# Side-chain swaps in a nanobody against acylphosphatase

The target, an acylphosphatase from Alphaproteobacteria: MSETRRVFRITVRGRVQGVGFRAFVAREAGRLALAGWARNCDDGAVEIVAAGPQGALQALVEAARRGPPAGRVDDLRAEETNEAALVERRGDLEF

The starting binder, a 124-residue nanobody: QVQLVESGGGLVQAGGSLRLSCAASGFTSSIHMMAWFRRAPGKEREFVAAIWWSGDSTYYTDSVKGRFTISRDHAKNTVSLQMNSLRPEDTAVYYCARSEYVSIRGTSEEDYYWGQGTRVTVSA

The site combined the target's strand from Val73 to Glu80, nearby strand residues Arg6 and Phe8, and a helical face from Gln54 to Arg65. The nanobody's CDR3 loop made backbone hydrogen bonds with target Leu76 and Ala78, CDR1 sat by Phe8 and Glu80, and CDR2 faced the helix. Numbering is sequential along each chain, with no antibody scheme applied.

All structures here were computed, so every effect on binding is a prediction rather than a measurement.

## Val102 to Tyr and Ser103 to His

In CDR3, Val102 packed against target Ala78 and paired with its backbone, while Ser103 hydrogen-bonded to target Asp75. Owing to the two swaps, the complex was predicted to weaken sharply against the start. No reliable pose emerged. Two rings may have crowded the backbone pairing, though neither could be singled out.

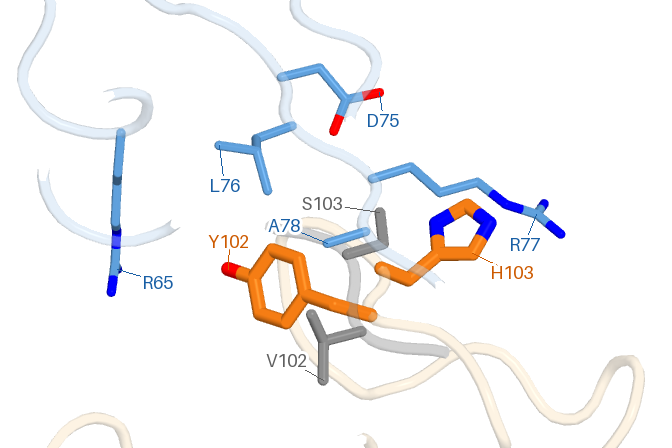
Val102 to Tyr and Ser103 to His, laid onto the earlier pose near target Arg65 and Asp75 to Ala78, with old side chains gray, new ones orange and target residues blue. Each close-up shows one of several predicted models, with close polar atoms joined by dashes; the text follows the consensus of the predictions, so the two can differ.

## Val102 to Tyr

This variant changed only the valine against target Ala78. For the binder carrying Tyr102, the modelled association was disfavored relative to the start, still the current lead. Its placement was uncertain, but a compact, strand-favoring valine plausibly fitted better here.

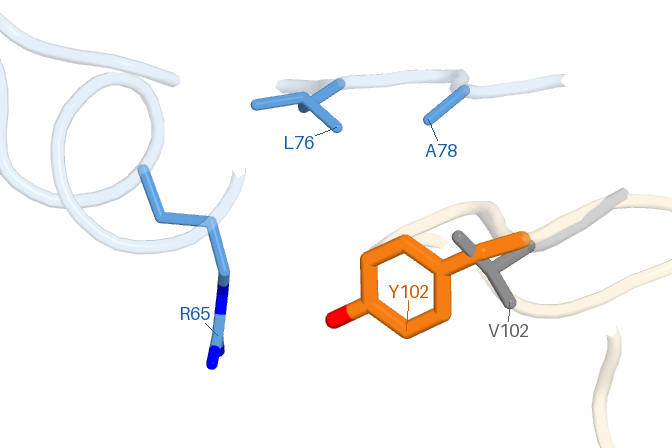
Val102 to Tyr beside target Arg65, Leu76 and Ala78.

## Ile31 to Leu and Glu100 to Asn

Ile31 in CDR1 rested against target Phe8, Ala78, Glu79 and Glu80, and Glu100 in CDR3 grazed Glu79. Built from the start, this variant was predicted to be the stronger binder and became the current lead.

Leu31 kept all those contacts except Glu80, and Asn100 still only brushed Glu79. In CDR2, Trp52 gained target Val61 and Glu62, and Ser54 bonded to target Gln58 as Trp53 left it. Binder Ser30 lost its backbone bond to Glu80. Removing a negative charge near Glu79 may have helped, as may leucine's shape.

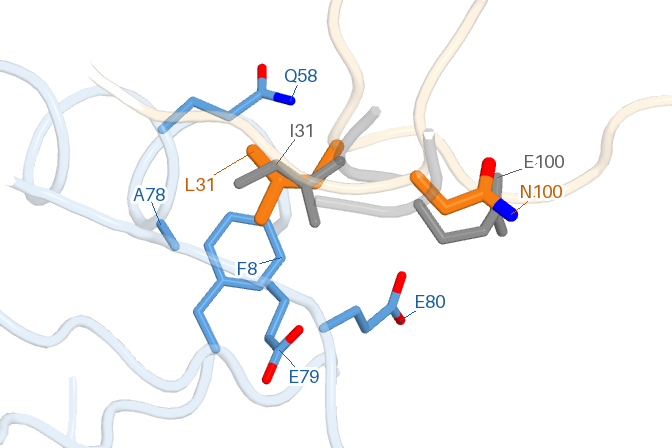
Ile31 to Leu and Glu100 to Asn, with target Phe8, Gln58 and Ala78 to Glu80.

## Leu31 to Tyr

The new leucine lay against target Phe8, Ala78 and Glu79. The predicted consequence of tyrosine there was greatly weakened binding, so leucine stayed. The variant had no dependable pose, perhaps because a long, polar-tipped ring suited this patch poorly.

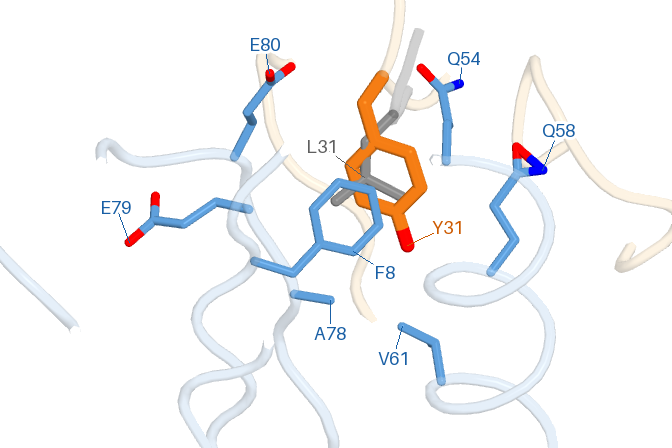
Leu31 to Tyr among target residues including Phe8, Ala78 and Glu79.

## Ser54 to Tyr

Ser54 in CDR2 touched target Gln58 and hydrogen-bonded to it. With tyrosine, the nanobody ended up binding better in the prediction, and the swap joined the current lead. Tyr54 packed against Gln58 without the hydrogen bond, so its broader surface probably outweighed that loss.

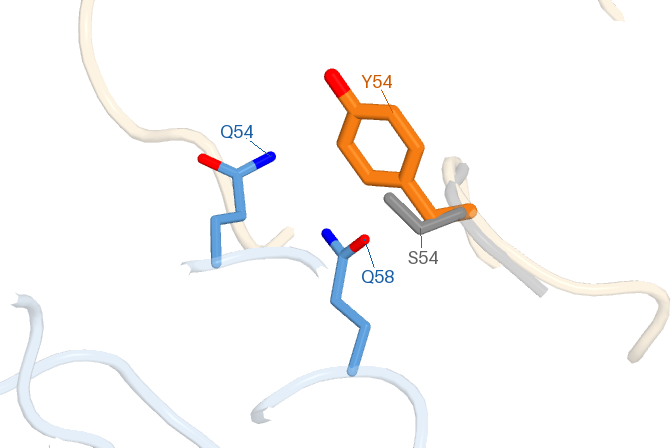
Ser54 to Tyr beside target Gln54 and Gln58.

## Leu31 to Pro

Proline replaced the leucine facing target Phe8, Ala78 and Glu79. Binding was expected to be far weaker than the current lead's, and no convincing pose was found. Proline has less reach and restricts the backbone, so it may have both cost packing and distorted CDR1.

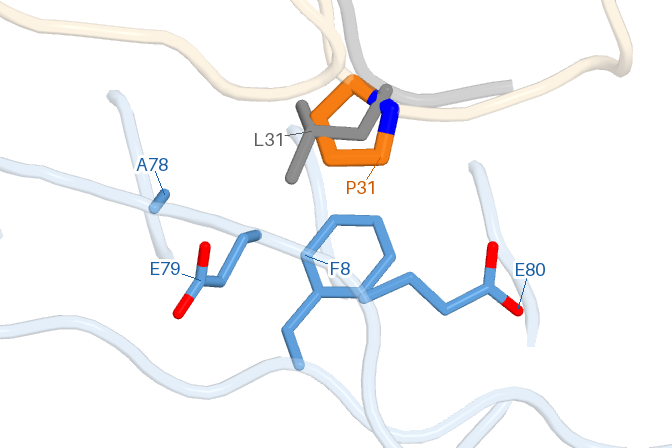
Leu31 to Pro near target Phe8 and Ala78 to Glu80.

## Tyr54 to Ser and Ser103 to Leu

Tyr54 leaned on target Gln58, while Ser103 now hydrogen-bonded to the backbone of target Leu76. Owing to this pair of swaps, the modelled complex weakened greatly, and its pose was unresolved. The variant surrendered the earlier tyrosine gain, and leucine's lack of a hydroxyl likely added to the cost.

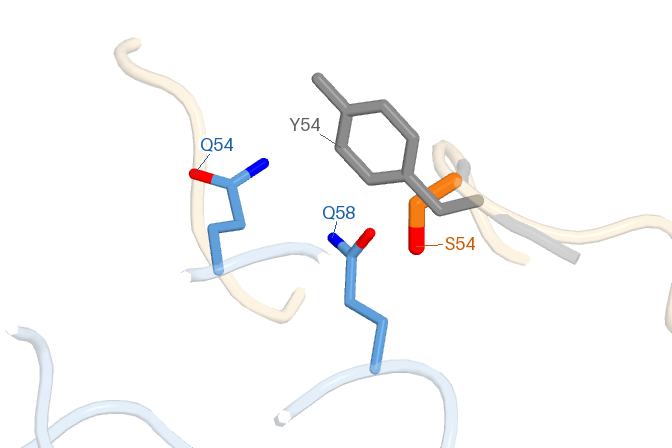
Tyr54 to Ser, laid onto the earlier pose beside target Gln54 and Gln58.

## Tyr54 to Ser and Asn100 to Arg

The tyrosine on target Gln58 again became serine, this time alongside a swap of Asn100, which skimmed target Glu79. For this binder, predicted association was strongly disfavored relative to the current lead. Arginine near a glutamate looks attractive on paper, but without a trustworthy pose its effect could not be explained or cleanly separated from losing Tyr54.

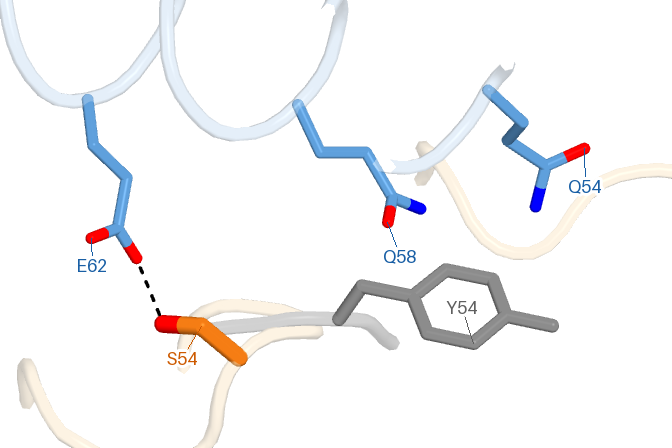
Tyr54 to Ser with target Gln54, Gln58 and Glu62.

## Ser103 to Tyr

Here only the serine bonded to target Leu76's backbone changed. Built from the current lead, the variant was computed to be much the weaker binder. Tyr103 packed against target Arg77, and binder Tyr101 gained a hydrogen bond to it, but the serine's bond was gone. A hydroxyl on a long ring apparently could not replace one held close to the backbone.

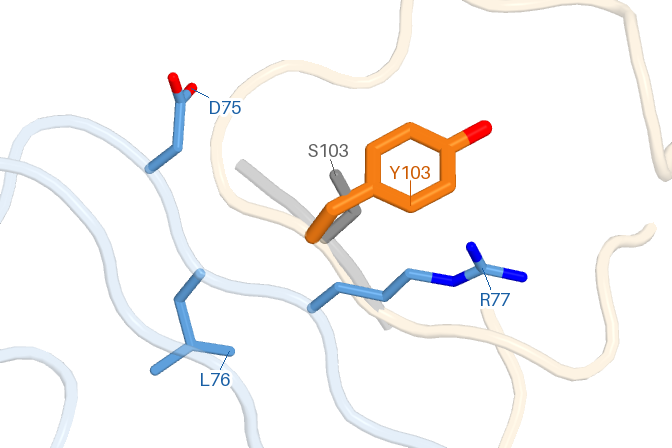
Ser103 to Tyr along target Asp75, Leu76 and Arg77.

## Leu31 to Phe and Gly55 to Phe

Leu31 contacted target Phe8, Ala78 and Glu79, while Gly55 in CDR2 scarcely reached target Glu62. The computed consequence of both swaps was severely weakened binding.

Phe31 kept leucine's partners, and Phe55 covered target Gln58, Val61 and Glu62. Binder Ser57 and Tyr59 added helix contacts, while Trp52 lost one with target Leu76. The added contacts did not explain the drop. Crowding at 31 or losing glycine's flexibility at 55 might have contributed.

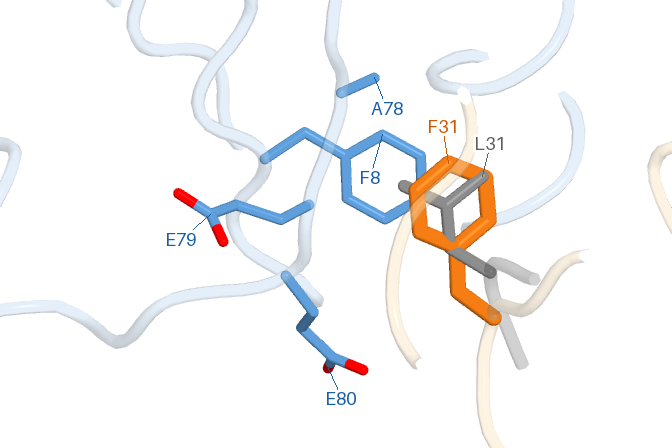
Leu31 to Phe against target Phe8 and Ala78 to Glu80.

## Arg105 to Tyr

Arg105 in CDR3 lay against target Asp75. After this swap, the nanobody ended up with worse predicted binding than the current lead. Tyr105 hydrogen-bonded to the backbone of target Asp74 but left Asp75. A positive side chain probably suited these two acidic residues better.

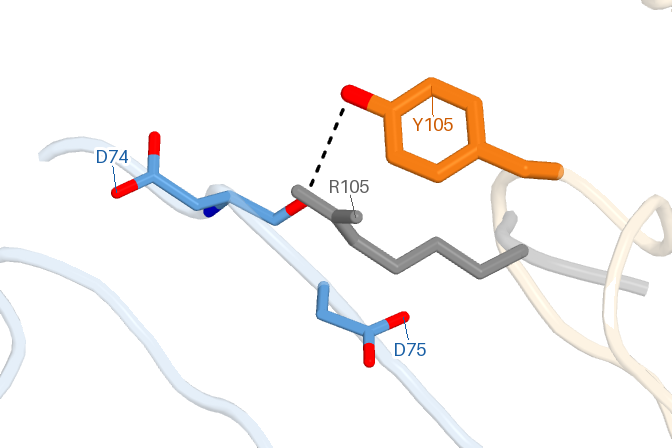
Arg105 to Tyr beside target Asp74 and Asp75.

## Ser57 to Asp

In the current lead, CDR2's Ser57 made only glancing contact with target Glu62 and Arg65. For the aspartate variant, expected binding was on par with the lead's, and serine stayed.

Asp57 formed a salt bridge with Arg65 but sat near the like-charged Glu62. Binder Tyr59 lost its bond to Arg65, and Trp52 lost contact with target Glu62 and Leu76. Gains and losses seemed to cancel.

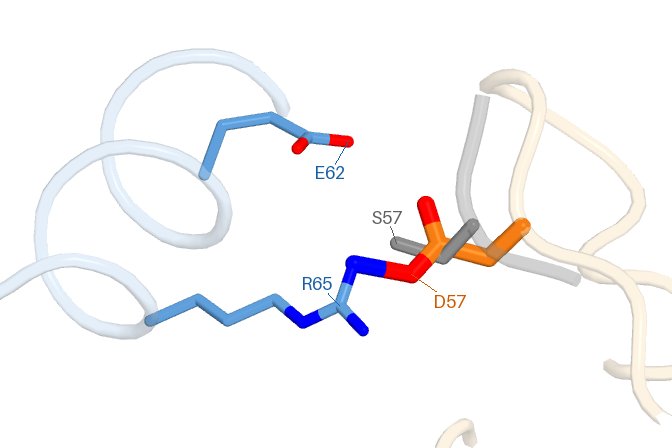
Ser57 to Asp near target Glu62 and Arg65.

## Ser30 to Gly and Trp52 to Ser

Ser30 hydrogen-bonded to target Glu80, and Trp52 spread across target Val61, Glu62, Arg65 and Leu76. Owing to these swaps, the complex was predicted to weaken drastically, with no settled pose. Losing the broad tryptophan ring was a plausible cause, although glycine could also have loosened CDR1.

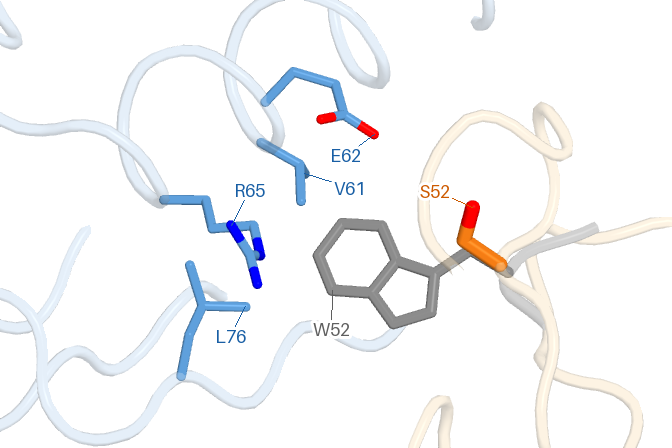
Trp52 to Ser, laid onto the earlier pose by target Val61, Glu62, Arg65 and Leu76.

## Gly106 to Pro

Gly106 in CDR3 had no consistent contact with the target. For the binder carrying proline, modelled association was favored over the current lead, and the swap was kept.

Pro106 made no lasting contact either. Binder Ser30 regained its backbone bond to target Glu80, while Trp52 lost target Glu62, Arg65 and Leu76. These shifts offered no clear explanation, but proline may have stiffened CDR3 in a useful shape.

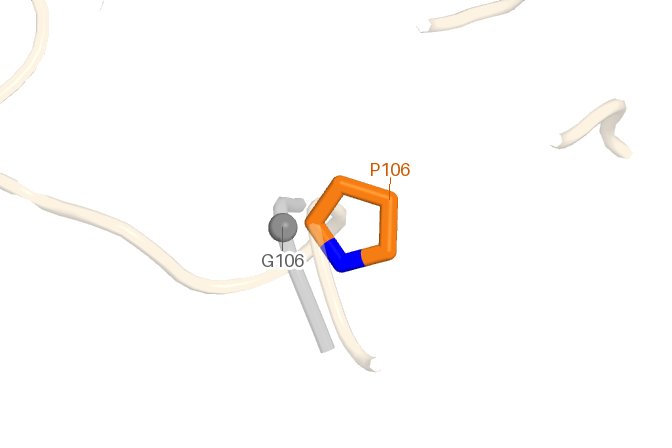
Gly106 to Pro, with no target residue close enough to draw.

## Ser29 to His

Ser29 in CDR1 just brushed target Glu80. Built from the current lead, the histidine variant was predicted to be neither stronger nor weaker and was not kept. His29 packed against Glu80, and binder Trp52 regained target Glu62. Contacts at the site's rim seemingly added little.

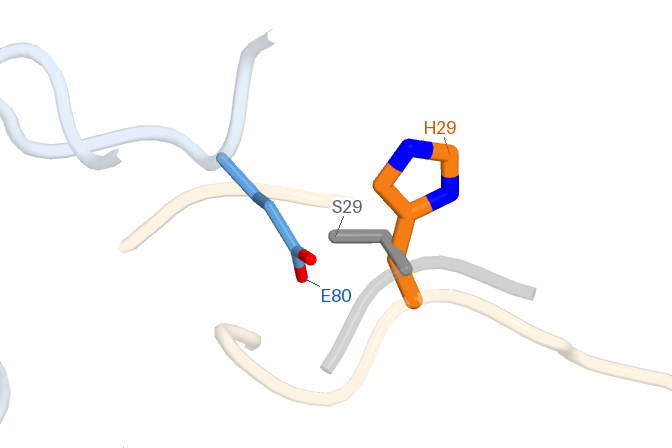
Ser29 to His next to target Glu80.

## Leu31 to Ile and Met33 to Ala

Leu31 touched target Phe8, Ala78 and Glu79, whereas its CDR1 neighbor Met33 had no stable target contact. The predicted consequence of the pair was weakened binding, leaving the lead unchanged.

Ile31 added target Glu80, and binder Ser30 gained contacts with target Gln54, so the contacts did not account for the loss. Met33 may have supported the loops, or leucine may simply have fitted better.

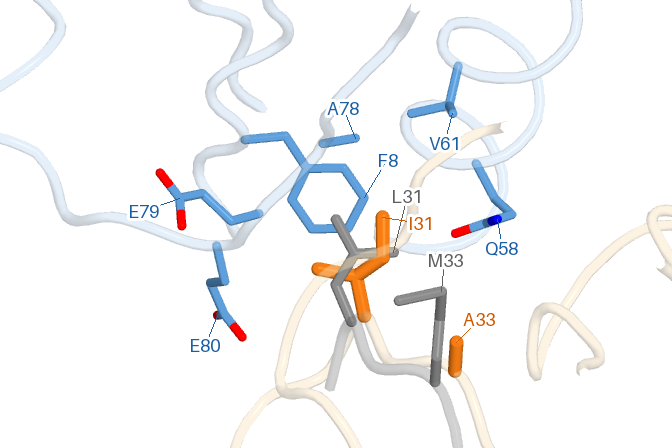
Leu31 to Ile and Met33 to Ala, with target Phe8, Gln58, Val61 and Ala78 to Glu80.

## Ser30 to Tyr

Ser30 hydrogen-bonded to target Glu80 through both side chain and backbone. With tyrosine, the nanobody ended up with better computed binding and became the current lead.

Tyr30 kept the backbone bond, packed against target Arg6, Phe8 and Gln54, and hydrogen-bonded to Gln58, which binder Tyr54 no longer packed against. Bridging the target's strand and helix surfaces likely repaid the lost contacts.

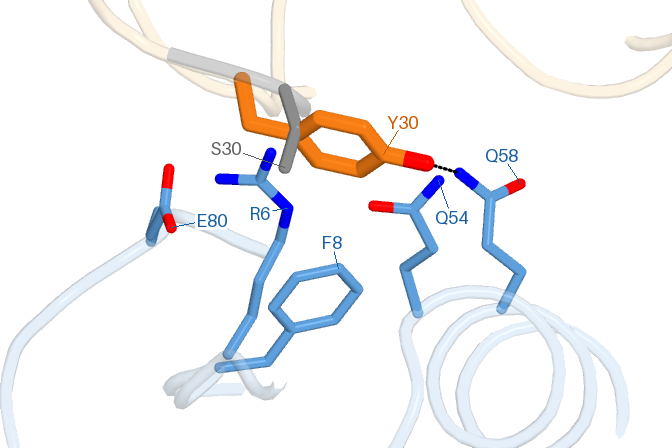
Ser30 to Tyr among target Arg6, Phe8, Gln54, Gln58 and Glu80.

## The resulting design and what the target favors

The best design carried Ser30 to Tyr, Ile31 to Leu, Ser54 to Tyr, Glu100 to Asn and Gly106 to Pro. It was predicted to bind far better than the start, with a confidently modelled interface.

Its sequence: QVQLVESGGGLVQAGGSLRLSCAASGFTSYLHMMAWFRRAPGKEREFVAAIWWYGDSTYYTDSVKGRFTISRDHAKNTVSLQMNSLRPEDTAVYYCARSNYVSIRPTSEEDYYWGQGTRVTVSA

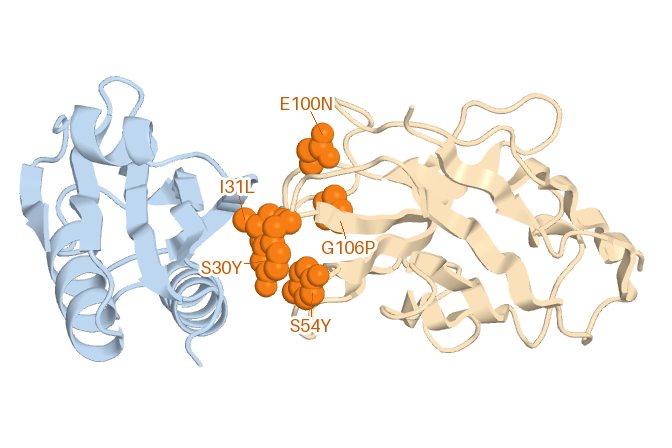
The whole final complex, with the target pale blue, the binder pale orange and side chains that differ from the start as orange spheres.

The predictions favored a CDR3 that paired with the target's strand, binder Val102 with Ala78 and Ile104 with Leu76. Between them, small, polar Ser103 suited the target's backbone. Around this core, binder Arg105 met target Asp74 and Asp75, Tyr101 lay across Arg77 and Glu79, and Asp111 formed a salt bridge with Arg77. Proline was preferred to glycine at binder position 106, just outside the contacts.

In CDR1, they favored tyrosine at 30 to span strand and helix, and a medium-sized aliphatic side chain at 31 against target Phe8. In CDR2, Trp52 covered target Val61, and the hydroxyls of Ser57 and Tyr59 bonded to target Arg65. Tyr54 helped when introduced, though its contact did not persist.

The predictions argued against bulky side chains at binder positions 102 and 103, tyrosine or proline at 31, and trading Arg105 for tyrosine. Phenylalanines at 31 and 55 and a trimmed Trp52 or Met33 were also suspect, though tested only in paired swaps. Extra contacts, even a salt bridge, did not guarantee better predicted binding.